# Designing a minibinder against malonyl-CoA O-methyltransferase BioC

The site considered here on malonyl-CoA O-methyltransferase BioC is largely polar. Its loops, strands and helices display charges of both signs and exposed backbone groups, all of which interact readily with water. A binder has to compensate for the water it displaces while fitting an uneven surface.

Target sequence: MATARRAAQDVAMPSFADFDRRHYRTVDVATGYDGWADTYENTVLDAMDLALLARLRRPDWARVRRAADLGCGTGRTGDWLRRQGTARVDGIDLSAGMLAWARERGVHASLTHGDVRETGWDGGAYDLVIASLIDEHLPALPPLYREARRLATPGGLFVLVSYHPQFMMVAGMPTHYTSDAGEPLAISTHLHRVSDHVSAGTASGWRLVELAESTIDDTWIDAKPKWAELRGHPFTMASVWVAGEPE

Starting minibinder, 92 residues: GVAELTEEFLDELEKFIEEYSKENGRDNEKALEYLREFKKEFKKLAGKGLTPDEIHDLMEKFQRKLAALLKGDKKLRKKVNFLITKFMNKYL

Predicted starting complex, target first:
């Protein structure tokens, strides 16, 4: 009894700061993405998210009538969904700069400047809710999972692409960009474990039906040789959740 | 290695700035002088052995100083920042 209590008291829950190898000056999410917006497309690779989405088995993208694209950024995910046959995509993002690019891309039926945790959109309206590479910017996961559940139709899907927590811990690289002054700036980054996702999703009325990982392979290393020592390590993960039936 | 790739990148960056300045009638000689001085110092340090993290730290300081010297030419500064950031994201 005393040993178990003492062990629990000694355990410190790690944060991303414990693994951060760069220690860049950190800015909030809206500021960071506004500053990054003009160069963002030049730094992202489809292998980070879109290639993983394409390998998922449970979503039938062409049958989606209405998708909620949470943290839509410059519109990359929305564009991909439309190309897969998704009928309508509504986007929301905290950054006005990113939304300006999404508007120019012209694939979303609507674009909202707002917080993914409180969209203000009609509940039960979306047979797909999707978020890609945004959860590391949230200090807690449950608000995201709850809003996604509110938006989803009965039997609707939530698809989330995340940086893998193992990659975040080993690479020690915050989400970052370079300012006009040549200064590297980190954007607020939070570590969420796989168990944090499972806990948040199940507590919010979701059932996990698929989990897939991308790994650092030769294609990735050819593009970014600095990661060669991490060959075979997971890099991103995608989860597919089904909304439970109302009682 | 990464030190040799960095030296090659710095050579290409110098050429880019020289060609841009000539083509656009711009005087960026202070930035070019600093770049040439940095190349010389980098080669000296690389001869003694540099880790990728040490190279990163040197390039970070280089980028900030070069951006300051280019503040009067916003278009060139933006492109130079992009090229340096792309190199560092790929190799460092």
């Amino acid at each position: 009894m005393a040993t178990a209590r003492r062990a629990a008291q000694d355990v410190a829950m790690p944060s991303f700061a414990d693994f951060d190898r760069r220690h860049y000056r950190t800015v909030d999410v809206a500021t960071g993405y506004d500053g990054w917006a003009d160069t963002y497309e030049n730094t992202v690779l489809d292998a980070m998210d879109l290639a993983l989405l394409a390998r998922l088995r449970r979503p039938d993208w062409a049958r989606v009538r209405r998708a909620a694209d949470l943290g839509c950024g410059t519109g990359r995910t929305g564009d991909w969904l439309r190309r897969q046959g998704t009928a309508r995509v509504d986007g929301i993002d905290l950054s006005a700069g990113m939304l300006a690019w999404a508007r120019e891309r012209g694939v979303h039926a609507s674009l909202t400047h707002g917080d993914v945790r409180e969209t203000g959109w009609d509940g039960g309206a979306y047979d797909l809710v999707i978020a890609s590479l945004i959860d590391e910017h949230l200090p807690a996961l449950p608000p995201l999972y709850r809003e996604a559940r509110r938006l989803a139709t009965p039997g609707g899907l939530f698809v989330l692409v995340s940086y893998h927590p193992q990659f975040m811990m080993v690479a020690g690289m915050p989400t970052h960009y370079t300012s006009d002054a040549g200064e590297p700036l980190a954007i607020s980054t939070h570590l969420h474990r796989v168990s944090d996702h499972v806990s948040a999703g199940t507590a919010s009325g979701w059932r996990l039906v698929e989990l897939a990982e991308s790994t650092i392979d030769d294609t990735w290393i050819d593009a970014k040789p600095k990661w060669a020592e991490l060959r075979g390590h997971p890099f991103t993960m995608a989860s597919v959740w089904v909304a439970g039936e109302p009682e | 290695g990464v030190a040799e790739l960095t030296e090659e990148f710095l050579d290409e960056l110098e050429k880019f700035i020289e060609e841009y300045s000539k083509e656009n009638g711009r005087d960026n000689e202070k930035a070019l002088e600093y770049l040439r001085e940095f190349k010389k110092e980098f080669k000296k340090l690389a001869g003694k052995g540099l880790t990728p993290d040490e190279i990163h730290d040197l390039m970070e300081k280089f980028q900030r100083k070069l951006a300051a010297l280019l503040k009067g030419d916003k278009k060139l500064r933006k492109k130079v920042n992009f090229l340096i950031t792309k190199f560092m994201n790929k190799y460092l």

Every structure and change in binding described here is computed, not measured.

In the starting model, binder helix 3 runs from target Arg21, Arg22 and Tyr24 to the segment spanning Ala181 to Pro184. Helix 4 meets target Asp38, Asn42, Thr178 and Asp180, and ends beside Pro225 and Lys226. Each variant is made from the template, the best design so far, and compared with it.

## The faces of helices 3 and 4

The first variant changes binder phenylalanine 82 to histidine, and predicted binding stays about level. Either ring rests against target Asn42, although the variant loses the packing of binder Thr85 against target Thr178. The amide of Asn42 seems to accept a polar ring about as well as a nonpolar one. The template keeps Phe82.

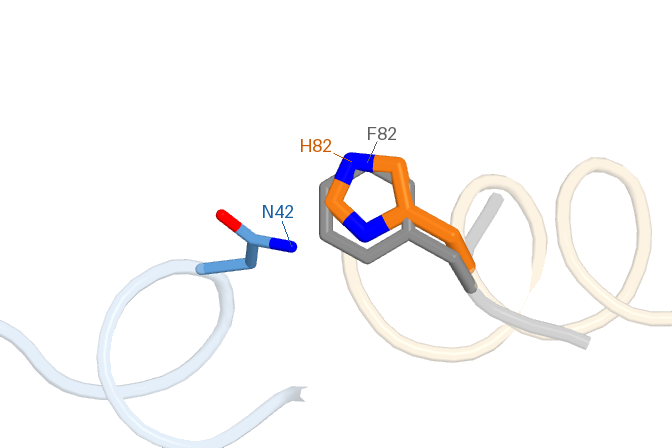
Phenylalanine 82 to histidine beside target Asn42, with the old side chain in gray, the new one in orange and the target in blue. Only one of the repeated predictions is pictured each time, with dashes for its possible hydrogen bonds; the text goes by what most predictions agree on, which may be fewer bonds.

Taken on its own, glutamine 63 to leucine appears neutral for predicted binding. Binder Gln63 lies against target Gly182, and leucine reaches Thr178 as well. Elsewhere, binder Asn89 gains a hydrogen bond to target His176, while binder Arg64 loses contact with target Glu183. These gains and losses may offset one another, and Gln63 stays.

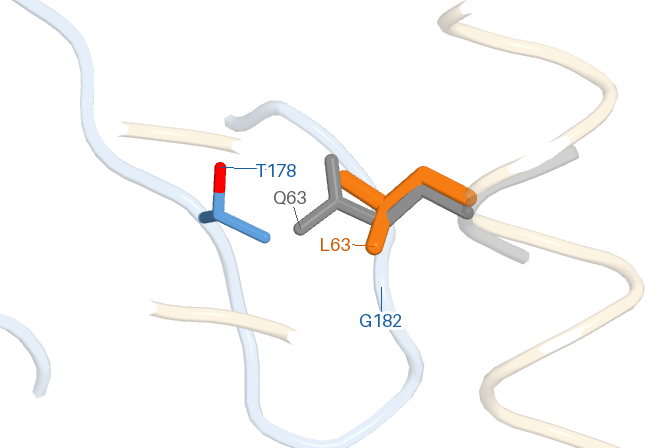
Glutamine 63 to leucine, with target Thr178 and Gly182.

## The C-terminus and the charged contacts

Changing leucine 92 to glutamine in the binder is expected to lower affinity for the target. Leu92, the last residue, makes a backbone hydrogen bond to target Arg22, whereas glutamine only grazes Arg22 and Lys226. Binder Asp53 also loses its salt bridges to target Arg21 and Arg22, and binder His56 its hydrogen bond to target Tyr24. Leucine may help seat the chain end in a way that supports these neighbors, and the template retains it.

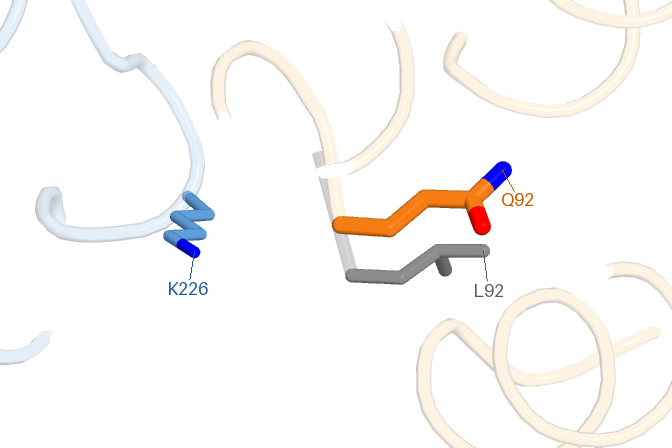
Leucine 92 to glutamine, with target Lys226.

Pairing aspartate 53 to glutamate with leucine 92 to glutamate makes the design a poorer binder in the prediction. Glu53 preserves the charge of Asp53, yet gives up the salt bridges to target Arg21 and Arg22 and finds no lasting partner. Glu92 merely brushes target Arg22 and Lys226, without the backbone hydrogen bond. Binder His56 and Thr85 also stop packing against target Tyr24 and Thr178, respectively. Complementary charge seems insufficient here, though the cost cannot be divided between the substitutions. Neither is kept.

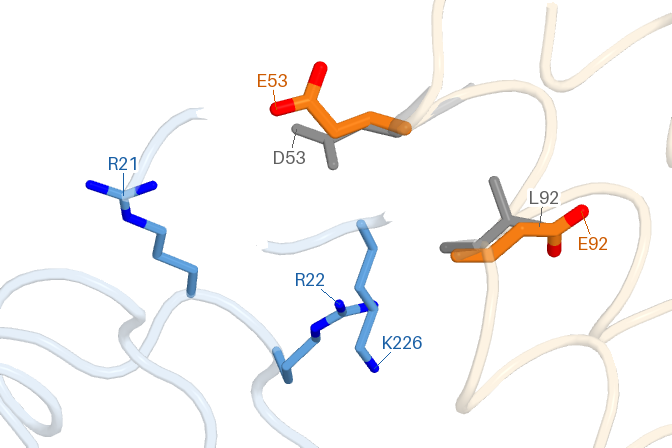
Aspartate 53 to glutamate and leucine 92 to glutamate, with target Arg21, Arg22 and Lys226.

With arginine 77 to aspartate and leucine 92 to tyrosine, predicted binding falls sharply. In the template, binder Arg77 lies against target Asp180 and hydrogen bonds to its backbone, while Leu92 bonds to target Arg22. The variant cannot be placed reliably on the target, so its contacts are unknown. Aspartate could repel Asp180, and tyrosine could fit poorly at the terminus, but neither effect is isolated. Both substitutions are discarded.

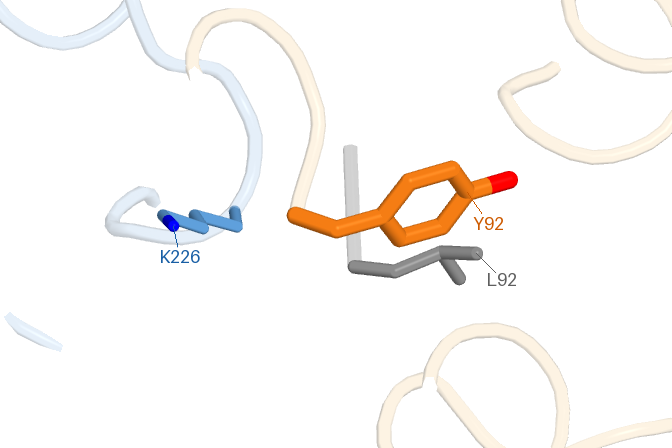
Leucine 92 to tyrosine, with target Lys226.

By itself, leucine 92 to aspartate appears to disfavor predicted binding strongly. The template's backbone hydrogen bond to target Arg22 cannot be followed in this variant, which yields no dependable bound arrangement. An acid might seem suited to the nearby target Arg22 and Lys226, yet every replacement tried at position 92 is more polar than leucine, and each belongs to a poorer variant. A preference for an aliphatic side chain is a reasonable inference. Leu92 remains.

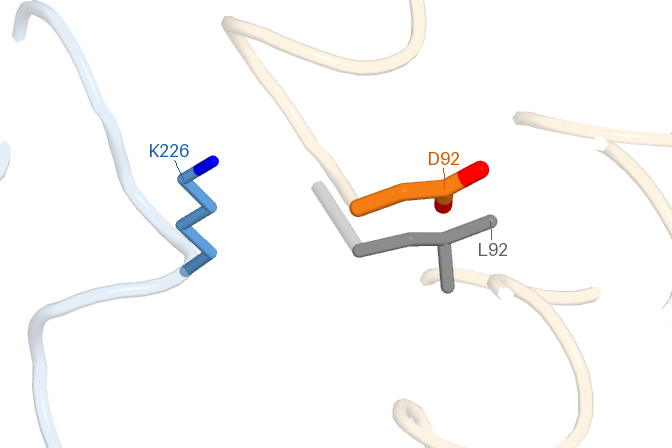
Leucine 92 to aspartate, with target Lys226.

## The target loops around Lys224 and Asp180

Introducing asparagine 89 to aspartate and lysine 90 to arginine in the binder is expected to raise affinity. Both positions keep their backbone hydrogen bonds with target Lys226, and Asp89 adds a salt bridge to target Lys224. Arg90 lies along target Ala223 and Pro225, as lysine does, and also hydrogen bonds to the backbone of Asp222 and Ala223. A carboxylate complements lysine, and the broad guanidinium group suits backbone carbonyls, so either substitution or both may be responsible. This variant becomes the template.

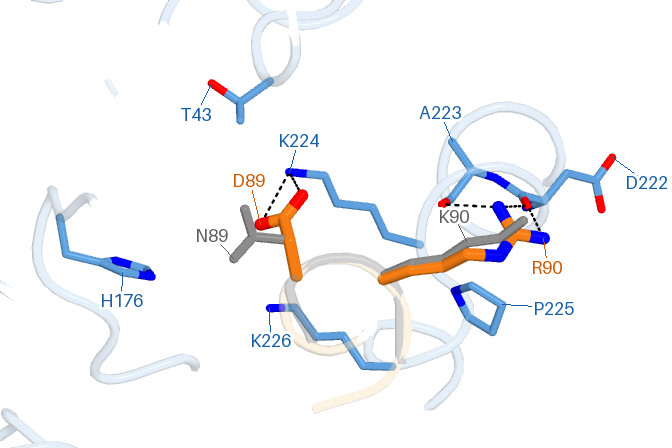
Asparagine 89 to aspartate and lysine 90 to arginine, with target Thr43, His176 and Asp222 through Lys226.

Together, alanine 67 to phenylalanine and asparagine 81 to aspartate make the modelled binding far worse. Before substitution, binder Ala67 touches target Ala181, and binder Asn81 hydrogen bonds to the backbone of target Asp180. Afterward, the binder's position is too uncertain to assign contacts. Phenylalanine may crowd the loop, while aspartate lacks the amide donor and brings negative charge toward Asp180. Either could explain the loss, and the template is unchanged.

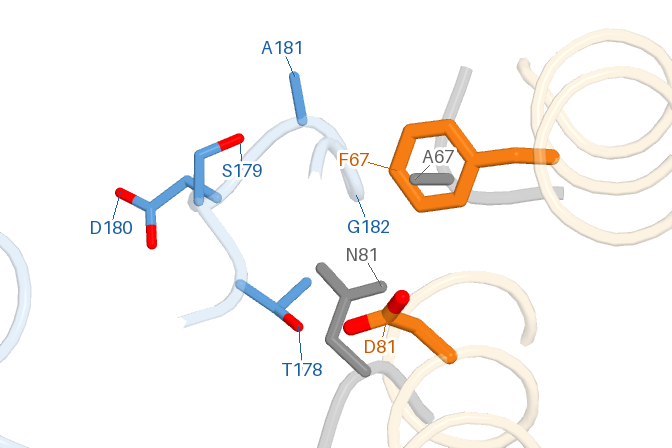
Alanine 67 to phenylalanine and asparagine 81 to aspartate, with target Thr178 through Gly182.

On changing aspartate 89 to leucine, computed binding goes down steeply. The backbone hydrogen bond to target Lys226 survives, but the salt bridge to Lys224 gives way to packing against target Thr43. This suggests that a nonpolar contact is poor compensation for a polar group at binder position 89. Asp89 is retained.

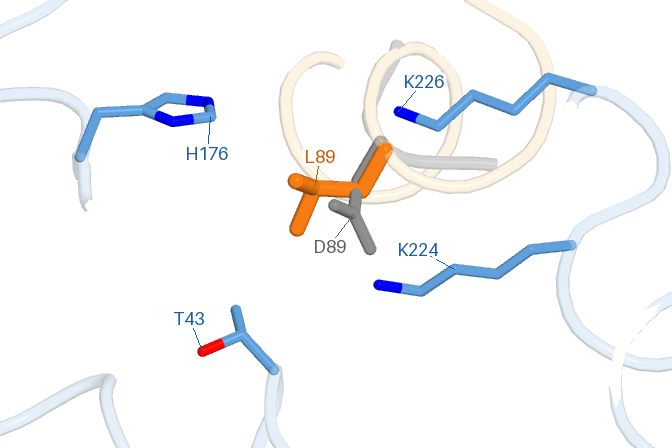
Aspartate 89 to leucine, with target Thr43, His176, Lys224 and Lys226.

Taken alone, arginine 64 to proline appears to favor binding in the model. Binder Arg64 rests against target Glu183, whereas proline contacts Gly182. Proline usually strains a helix, and arginine would ordinarily suit an acidic neighbor, so the contacts do not readily explain the gain. A local adjustment of helix 3 is one possibility. Pro64 joins the template.

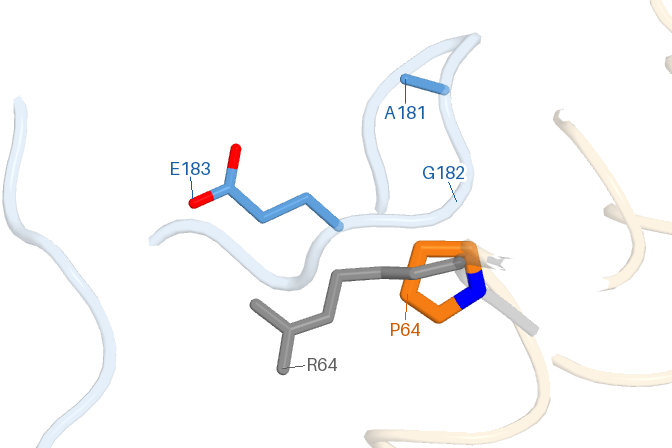
Arginine 64 to proline, with target Ala181, Gly182 and Glu183.

The binder substitution tyrosine 91 to tryptophan is expected to leave affinity essentially intact. Both side chains lie against target Pro225, a common pairing between an aromatic face and a proline ring. The larger indole finds no additional partner, and the template keeps Tyr91.

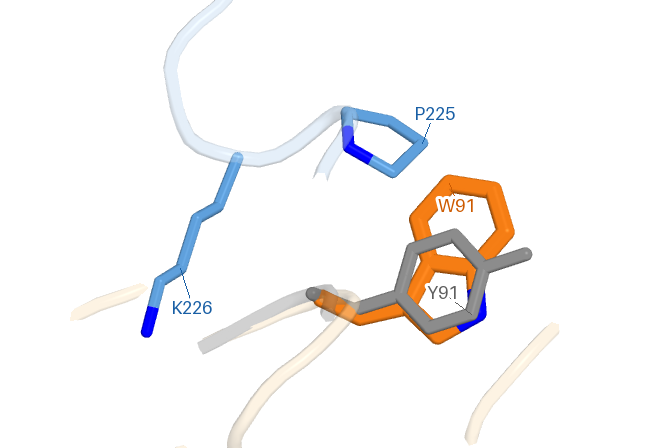
Tyrosine 91 to tryptophan, with target Pro225 and Lys226.

## The patch at target Arg22 and Tyr24

Changing histidine 56 to leucine is predicted to make the design bind better. Binder His56 packs against and hydrogen bonds to target Arg22 and Tyr24, while leucine keeps only the packing with Arg22. The surrounding contacts reorganize: binder Asp57 and Glu60 form salt bridges to Arg22, and Glu60 hydrogen bonds to Tyr24. Meanwhile, Arg22 loses its salt bridge with binder Asp53 and its backbone hydrogen bond with binder Leu92. The benefit may come from this exchange of partners as much as from leucine itself. Leu56 is carried forward.

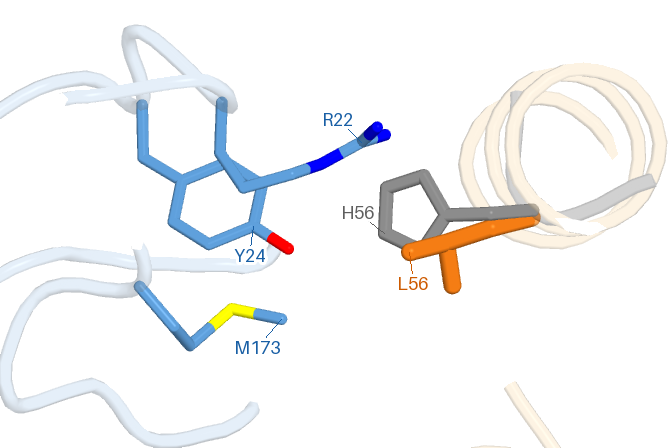
Histidine 56 to leucine, with target Arg22, Tyr24 and Met173.

For aspartate 57 to lysine, predicted binding stays roughly where it is. Binder Asp57 forms a salt bridge with target Arg22, but lysine makes no persistent contact, and the bridge from binder Glu60 to Arg22 disappears too. The contacts do not explain this tolerance, although exposed salt bridges often contribute little because water competes for both charges. Asp57 stays.

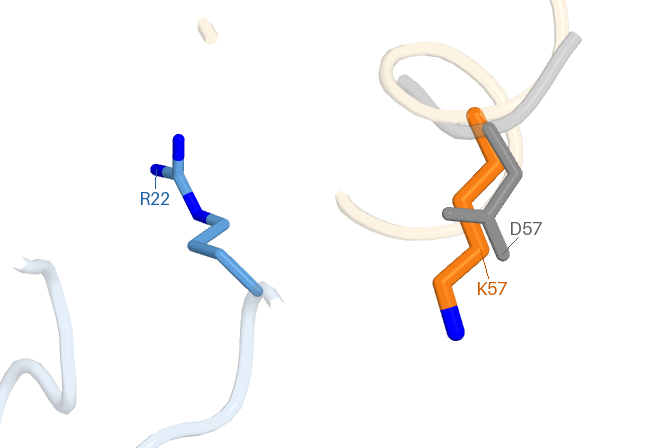
Aspartate 57 to lysine, with target Arg22.

As a single substitution, leucine 56 to phenylalanine appears highly unfavorable for computed binding. Phenylalanine still contacts target Arg22, but binder Glu60 loses its salt bridge to that residue. The Lys57 variant loses the same bridge without a clear penalty, so this is unlikely to be the whole cause. The bulky ring may fit less well than leucine or the smaller histidine. The template keeps Leu56.

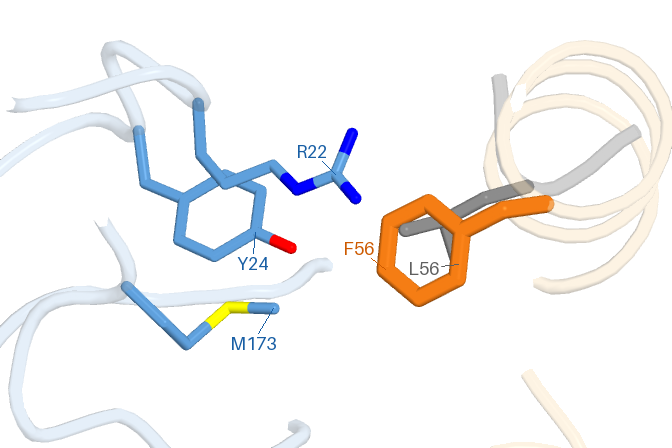
Leucine 56 to phenylalanine, with target Arg22, Tyr24 and Met173.

Combining leucine 56 to aspartate with arginine 90 to tryptophan in the binder is expected to lower affinity greatly. Asp56 replaces packing against target Arg22 with a salt bridge, while binder Asp57 loses its own bridge to Arg22. Trp90 preserves the contacts with target Ala223, Pro225 and Lys226 and adds packing against Lys224, and binder Asp89 gains a salt bridge to Lys226. These contacts do not account for so large a loss. Desolvating aspartate or accommodating tryptophan could be costly, but neither is tested alone. Neither is adopted.

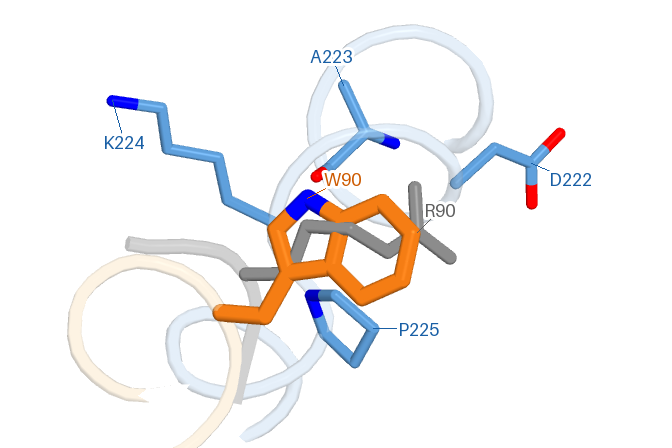
Arginine 90 to tryptophan, with target Asp222, Ala223, Lys224 and Pro225.

## The interface as a whole

The best design overall carries histidine 56 to leucine, arginine 64 to proline, asparagine 89 to aspartate and lysine 90 to arginine. It is predicted to bind far better than the starting design, and its interface is modelled with confidence.

Final sequence: GVAELTEEFLDELEKFIEEYSKENGRDNEKALEYLREFKKEFKKLAGKGLTPDEILDLMEKFQPKLAALLKGDKKLRKKVNFLITKFMDRYL

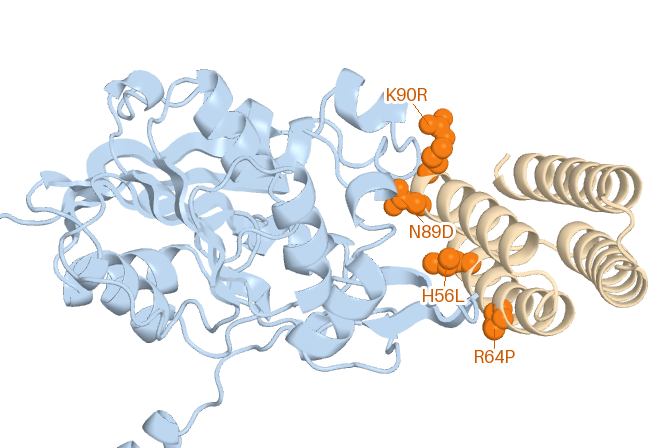
The final complex, with the target in pale blue, the binder in pale orange and the side chains that differ from the start as orange spheres.

On binder helix 3, the predictions favor a medium-sized aliphatic side chain, leucine, at position 56 against target Arg22, and proline at 64 against target Gly182. Binder Asp57 and Glu60 complement Arg22, though their salt bridges appear dispensable, and Glu60 also engages target Tyr24. Position 63 accepts glutamine or leucine.

On helix 4, they favor aspartate at 89 facing target Lys224, together with arginine at 90 along the backbone of target Ala223. Either ring tested serves at 82 and at 91. Binder Asn81 and Thr85 supply hydrogen bonds to target Asp180 and Thr178, although their individual worth is untested. Leucine is preferred at 92, even though it has no steady contact in the final model.

The predictions argue against phenylalanine at 56, leucine at 89 and polar or acidic residues at 92. They also disfavor Phe67 with Asp81 and Asp56 with Trp90, as pairs, while Glu53 and Asp77 remain suspect only in combination with changes at 92.